# Changing a minibinder against a fish fibronectin type-III domain

Target, a fibronectin type-III domain-containing protein from Percomorphaceae: DSGGHKTYFYYSIVMDPIENVKPKDSTTMIVEFTPSTGASEYIVRVQNNDGFFREDTVLMSPAEIENLTPFTSYSFSIMAVNSGGRSQPSLSVTGKTGTVMQ

Starting binder: SLTPAESLQAFIDAYTKAGKEKREKLLKGFVPVIKGFSKSIQKLAHKQIKNYFPEAPLDLEELQKN

Folding the sequences together gives this model.
Amino acid sequence: DSGGHKTYFYYSIVMDPIENVKPKDSTTMIVEFTPSTGASEYIVRVQNNDGFFREDTVLMSPAEIENLTPFTSYSFSIMAVNSGGRSQPSLSVTGKTGTVMQ
Amino acid sequence: SLTPAESLQAFIDAYTKAGKEKREKLLKGFVPVIKGFSKSIQKLAHKQIKNYFPEAPLDLEELQKN
């Protein structure tokens, strides 16, 4: 179709839910998501109950979110970015970093 | 034209399926594409390629060299 419906959906784009979050190690979480057609990049939003807040730019799934605190629960959401700006954030998914290394 | 994210995905997909000789050609051909990205995106692309293919001969300093 020649674009009218595309313009309409452009304003209401929502990322699909994050598929999975899992620890890679004590300081890194792996975030699996379904890429959105037309996204230039993605922003992973990372939060915890203590007021921690960070946004990491990534290009592909799976994304590695580094420099986190060991054995700590974080909430993750994701936005797609295109020429029109950021999408609404996905629903949040919680994951916990691994235990400290030996 | 493809976005940086779409270009990287297409490259990773092709590289995964390729044999050794074809991988050399694919990477050589993709370097100019990466050089066209902003420096911050070049860093992310380099990191993502190395995550999938730690032995790929891709040097970040060379990618960002003027």

All structures and outcomes here are computed, with each effect judged by comparing predicted interfaces, and nothing is measured.

## Design 1: A5R

Binder A5, early in helix 1, rests against target S40 and shares a backbone-to-backbone hydrogen bond with it. By the model's reckoning, A5R is a far weaker binder than the incumbent, which is the starting design. No reliable bound arrangement emerges. With the backbones so close, there is probably no room for arginine.

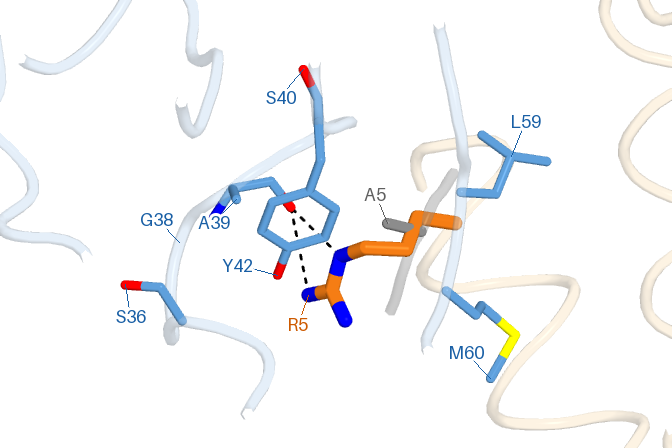
A5R near target A39, S40, Y42 and L59, with the old side chain in gray, the new one in orange and target residues in blue. Throughout, dashed lines are the polar contacts of just the one model drawn; only those that persist from model to model count as bonds in the text.

## Design 2: L44N

Binder L44, in helix 3, lies against target T57 and L59. The change appears to compromise predicted binding, and the model cannot place the binder with confidence. Asparagine likely makes a poor cover for these mostly nonpolar surfaces, since its amide needs hydrogen-bond partners.

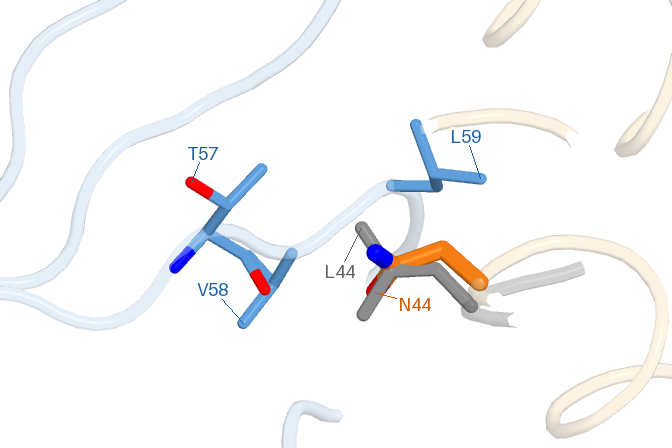
L44N beside target T57, V58 and L59.

## Design 3: Q48M

Binder Q48, a turn further along helix 3, touches target M60 and hydrogen-bonds to the backbone of target P62. The variant's computed affinity is about the same as the incumbent's. Methionine keeps the M60 contact, but its side chain cannot supply the hydrogen bond. Either that bond is worth little or nonpolar packing makes up for it. Q48 stays.

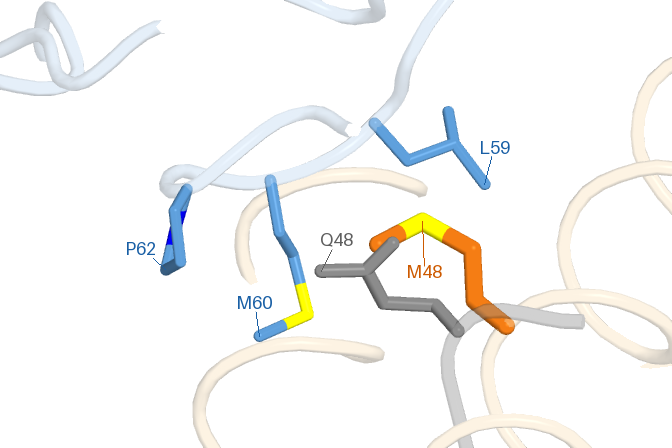
Q48M with target L59, M60 and P62.

## Design 4: A45I

Binder A45, in helix 3, only grazes target L59. With A45I adopted, the target is predicted to be held more tightly. The isoleucine now sits properly against L59, and it probably fills space that alanine's methyl group leaves open, burying more nonpolar surface. This design becomes the incumbent.

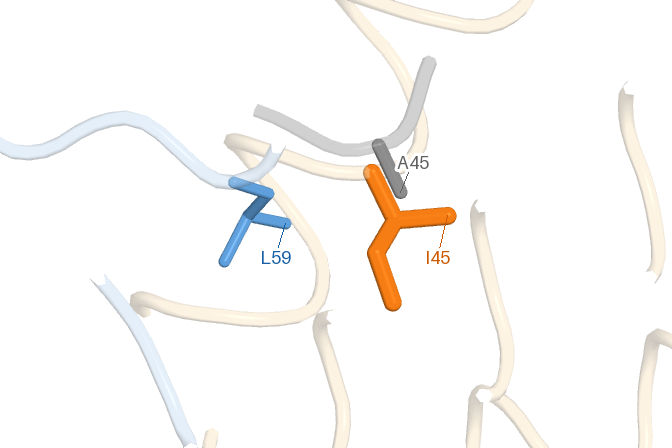
A45I next to target L59.

## Design 5: L8I

Binder L8, in helix 1, contacts both target L59 and M60. The model rates L8I about as good a binder as the incumbent. Isoleucine reaches the same two residues, which suggests that this spot accepts a different branching pattern at the same size and hydrophobicity. The incumbent keeps L8.

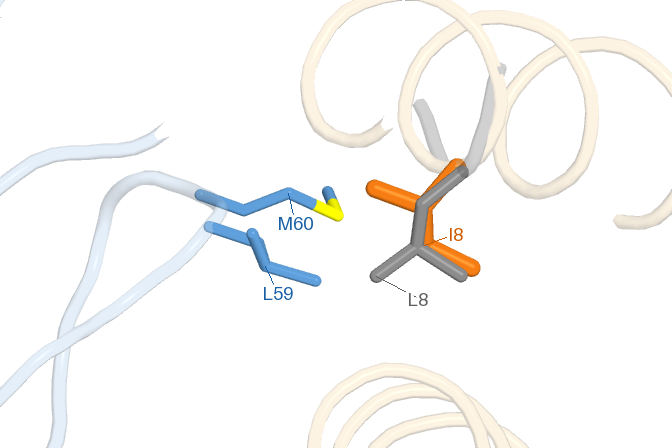
L8I alongside target L59 and M60.

## Design 6: L44I

Binder L44 covers target T57 and L59. In the prediction, swapping it for isoleucine appears to be neutral. Both contacts survive, as might be expected of a similar nonpolar side chain. Elsewhere, binder A5 picks up target L59, and binder Q48 hydrogen-bonds to the backbone of target L59 and M60. These additions bring no clear gain, so L44 stays.

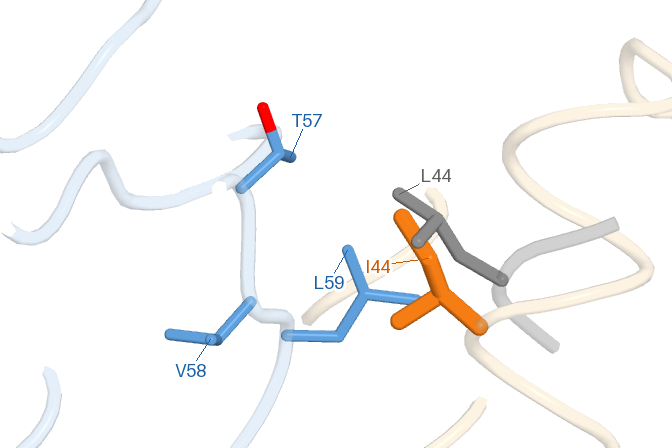
L44I with target T57, V58 and L59.

## Design 7: L8K

Here lysine replaces the binder leucine that leans on target L59 and M60. Predicted affinity is far lower than the incumbent's, and no dependable complex forms in the model. The likely problem is the cost of pulling a charged group out of water and setting it against two hydrophobic side chains.

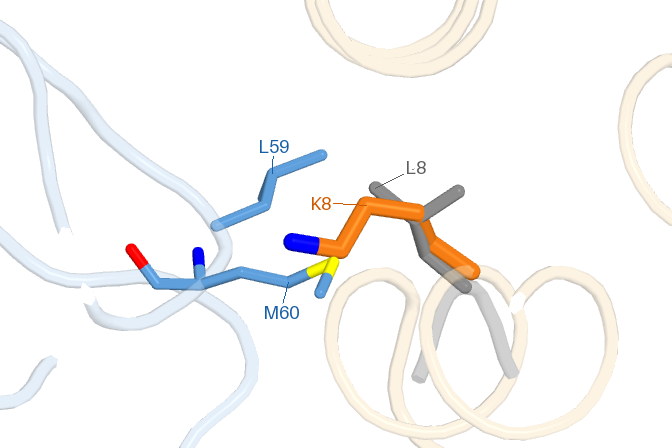
L8K laid onto the earlier design's pose, near target L59 and M60.

## Design 8: L8F + Q9Y

Binder L8 sits on target L59 and M60, while its neighbor Q9 just brushes M60. With both changes in place, the target is expected to be held more weakly. F8 keeps both of leucine's partners, Y9 still hardly reaches M60, and binder A5 gains a contact with target L59. The contacts don't explain the drop. A rigid ring may fit awkwardly, but neither change can be blamed on its own.

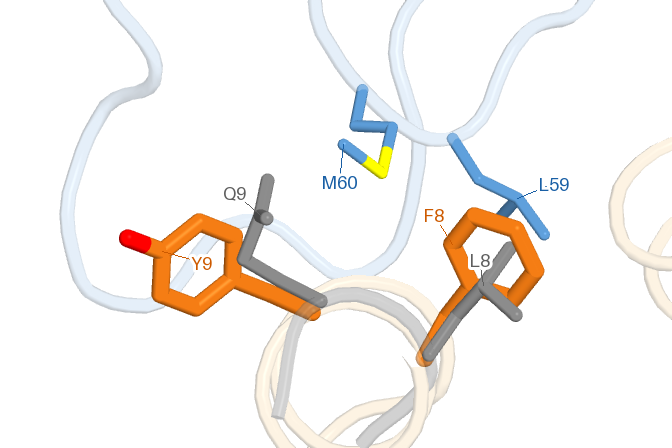
L8F + Q9Y beside target L59 and M60.

## Design 9: T3D

Binder T3, in the loop just before helix 1, nestles against target G38, A39 and S40 and hydrogen-bonds to the A39 backbone. By the model's reckoning, T3D is a much weaker binder than the incumbent, and its placement on the target is uncertain. A carboxylate normally cannot donate a hydrogen bond as threonine's hydroxyl can, and its charge may sit badly so close to the target backbone.

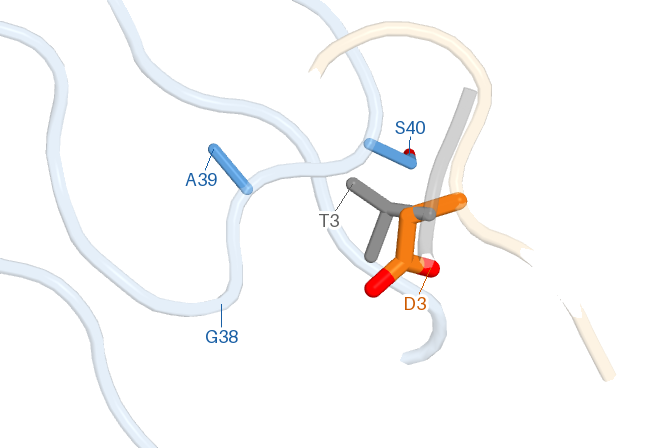
T3D at target G38, A39 and S40.

## Design 10: A5T

In the incumbent, binder A5 makes its backbone hydrogen bond with target S40. A5T appears to compromise predicted binding severely, leaving no trustworthy docked structure. Threonine is far smaller than arginine, yet it branches right next to the backbone. That may be enough to crowd this close approach, and threonine also suits a helix less well than alanine does.

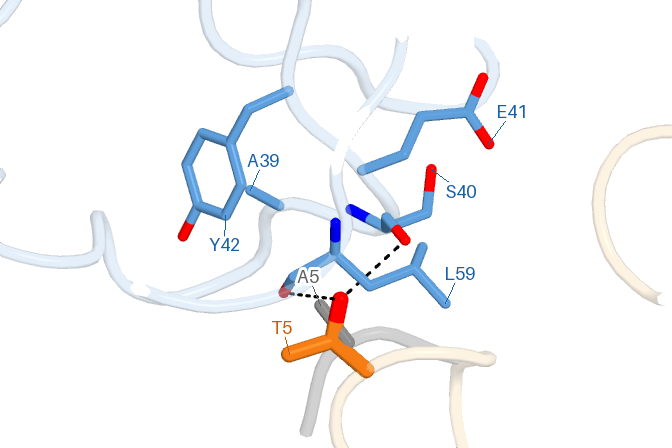
A5T among target A39, S40, E41, Y42 and L59.

## Design 11: L8R

Arginine now takes the place of binder L8, which rests on target L59 and M60. Computed affinity falls far below the incumbent's, and the model finds no convincing way to seat the binder. As with lysine, the hydrocarbon stem apparently cannot compensate for bringing a positive charge onto this nonpolar patch.

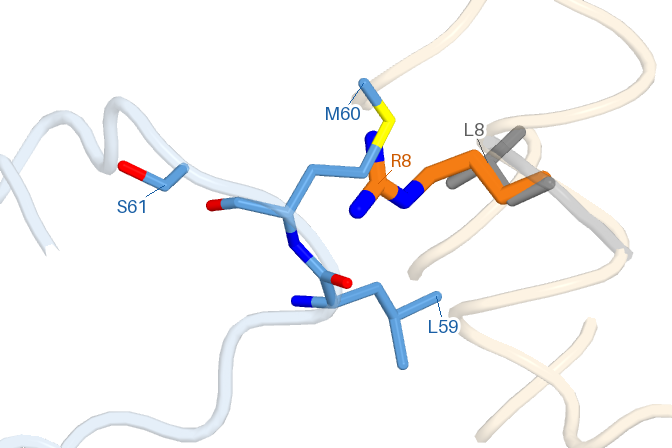
L8R laid onto the earlier design's pose, near target L59, M60 and S61.

## Design 12: I12E

Binder I12, a turn beyond L8 in helix 1, touches target M60. With I12E, the target is predicted to be held far more weakly, and the binding geometry is no longer well defined. Methionine offers a carboxylate no good partner, so glutamate would probably lose some of its hydration and get little back.

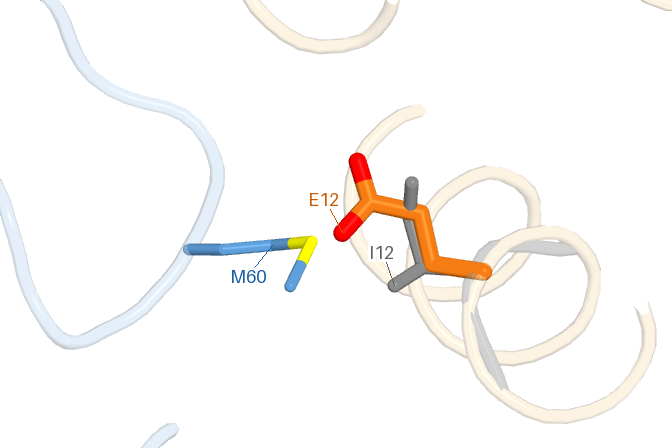
I12E next to target M60.

## Design 13: L44M

This design puts methionine in place of binder L44, the residue against target T57 and L59. The model makes L44M a far weaker binder than the incumbent. M44 still touches both residues, so the contacts alone don't account for the loss. Since isoleucine is tolerated and asparagine is not, the site may need a side chain that is compact and branched as well as nonpolar. Methionine is longer and more flexible.

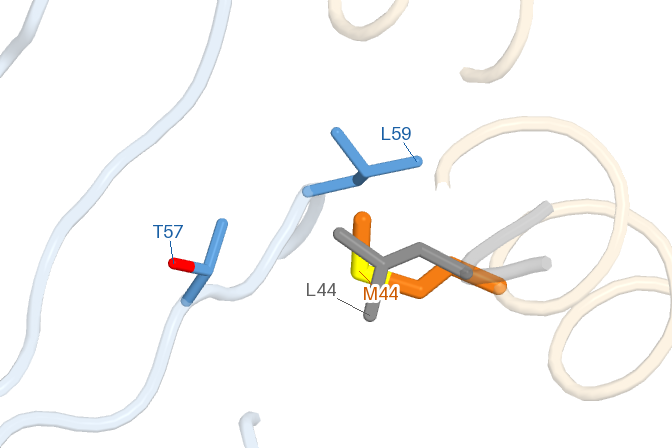
L44M with target T57 and L59.

## Design 14: T3V + I45F

Binder T3 lies along target G38, A39 and S40 with its hydrogen bond to the A39 backbone, and binder I45 contacts target L59. Together, the changes appear to do heavy damage to predicted binding. V3 has no hydroxyl, loses the hydrogen bond and touches only S40, while F45 stays on L59.

The neighbors shift too. Binder P4 moves from target S40 to L59, binder A5 settles against S40, and binder K47 gains a hydrogen bond to the backbone of target E64. The missing hydroxyl is a plausible cause, but the bulkier ring at 45 could also contribute.

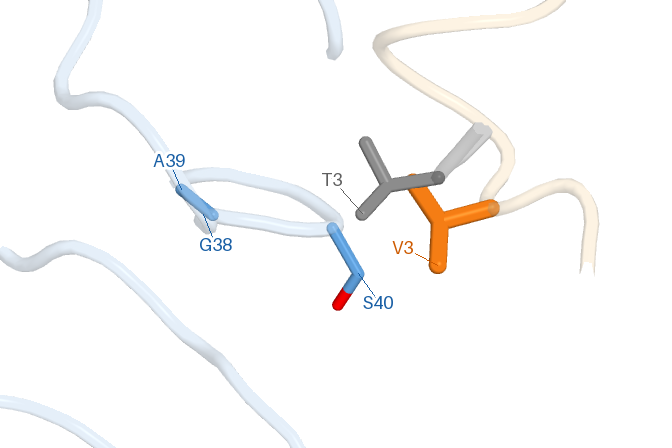
T3V at target G38, A39 and S40.

## Design 15: I12A

Alanine replaces binder I12, whose partner is target M60. The variant's predicted affinity is higher than the incumbent's. A12 still reaches M60. Binder A5 and Q48 both gain packing against target L59, and Q48 also hydrogen-bonds to the L59 backbone.

A smaller nonpolar side chain may let the helices settle better around L59 and M60 without the charge that glutamate brings, and alanine is also a good helix former. Similar extra contacts give no benefit in design 6, so they are unlikely to be the whole story. The incumbent now carries I12A + A45I.

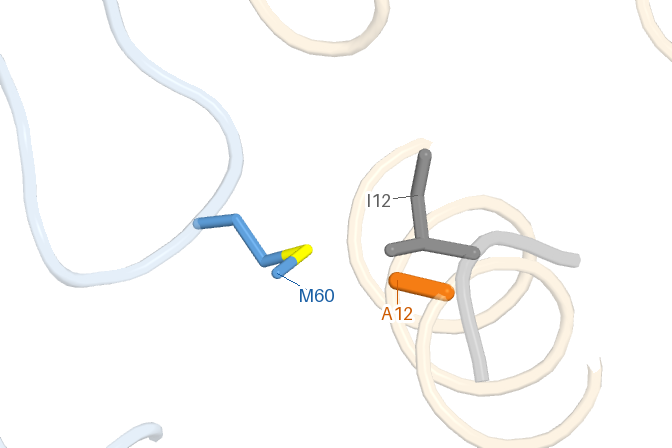
I12A next to target M60.

## Design 16: A5T + I41V

Binder A5 now touches target S40 and L59 and retains its backbone hydrogen bond with S40. Binder I41, in helix 3, also contacts L59. With this pair adopted, the model expects the target to be held far more weakly.

T5 hydrogen-bonds to the backbone of S40 and L59 and still touches L59, but it no longer packs against S40. The shorter V41 makes no consistent contact with the target. A5T alone is very damaging in design 10, which makes it the likelier cause and leaves the cost of I41V unknown.

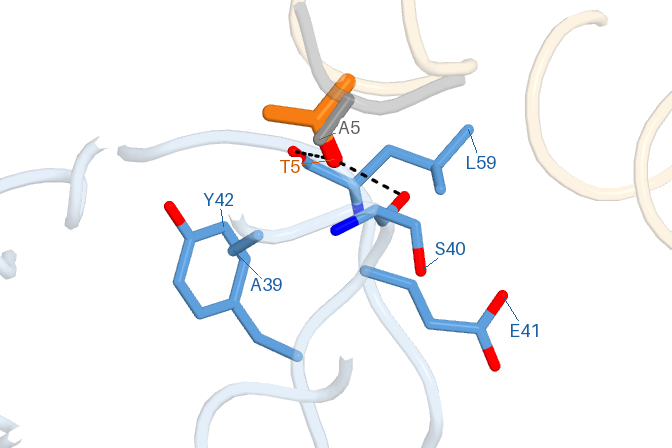
A5T among target A39, S40, E41, Y42 and L59.

## Design 17: Y52L

Binder Y52, in helix 3, lies against target M60 and P62 and hydrogen-bonds to the backbone of both. By the model's reckoning, Y52L binds about as well as the incumbent. Leucine preserves the packing and gives up the hydrogen bonds, while binder Q48 gains one to the P62 backbone. Nonpolar coverage may be what matters most here, or Q48 may be compensating. Y52 is kept.

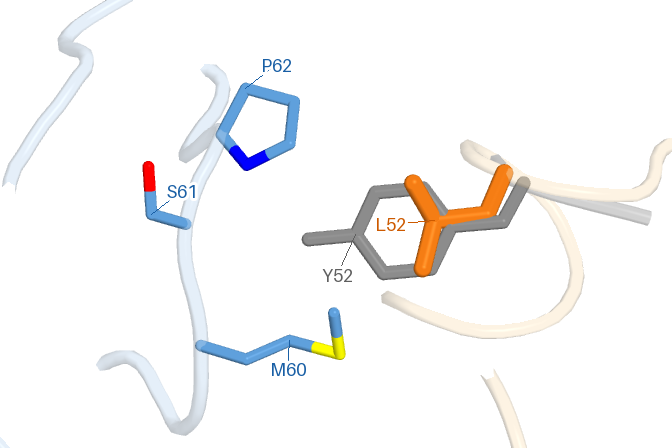
Y52L beside target M60, S61 and P62.

## Design 18: T3I

In the current incumbent, binder T3 touches target A39 and S40 and hydrogen-bonds to the A39 backbone. T3I appears to weaken predicted binding sharply, and the model settles on no reliable complex. Isoleucine keeps threonine's branching but is larger and has no hydroxyl. Aspartate, valine and isoleucine all lack that group, which points to a small hydrogen-bond donor as the need here.

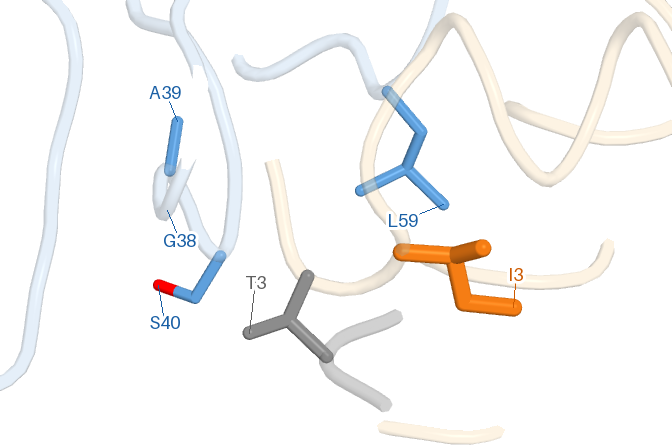
T3I laid onto the earlier design's pose, near target G38, A39, S40 and L59.

## Design 19: L8M + Q48H

Binder L8 and Q48 each pack against target L59 and M60, and Q48 hydrogen-bonds to the backbone of both. The double variant's computed affinity is higher than the incumbent's. M8 keeps both of leucine's contacts. H48 extends its packing to target V58 and retains the L59 hydrogen bond, though not the one to M60.

Elsewhere, binder A5 reaches target Y42, binder Q9 hydrogen-bonds to the backbone of target S61, and binder N51 trades its contact with target E64 for a hydrogen bond to E66. Binder Y52 loses its bond to the M60 backbone. Flexible methionine may mold to the nonpolar patch, while histidine combines a flat packing surface with hydrogen bonding. Neither is tried alone, so the credit goes to the pair, and both are carried forward.

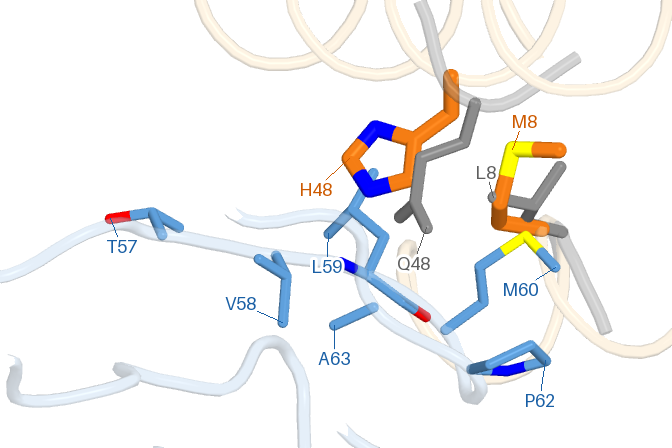
L8M + Q48H around target V58, L59, M60 and P62.

## The final design

The best design overall is design 19, which carries L8M + I12A + A45I + Q48H. It is predicted to bind far better than the starting design, with a confidently modelled interface.

Final binder: SLTPAESMQAFADAYTKAGKEKREKLLKGFVPVIKGFSKSIQKLIHKHIKNYFPEAPLDLEELQKN

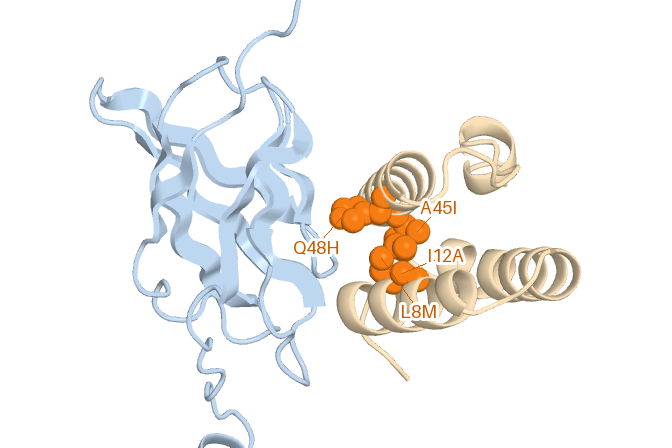
The whole final complex, with the target in pale blue, the binder in pale orange and the side chains that differ from the start as orange spheres.

## What this target wants

The predictions favor a close, uncharged fit around target L59 and M60, supplied by binder helices 1 and 3. Binder position 8 takes leucine or isoleucine, or methionine when paired with H48. Position 12 does better with alanine than isoleucine, while position 45 prefers the reverse, so size has to be judged site by site. Position 44, over target T57 and L59, favors leucine or isoleucine.

At the target's G38 to S40 stretch, the model favors small residues that can approach the backbone: threonine at binder position 3 for its hydrogen bond to A39, and alanine at position 5 against S40.

Binder positions 48 and 52 look more forgiving, accepting methionine and leucine respectively with little predicted change. In the final model, binder K47 forms a salt bridge and N51 a hydrogen bond with target E66, though no change tests their importance.

The predictions argue against positive charge at binder position 8, glutamate at 12, asparagine or methionine at 44, enlarging A5, and giving up the hydroxyl of T3. Aromatic rings at 8, 9 and 45 appear only in pairs of changes that lower predicted binding, so their individual effects remain open.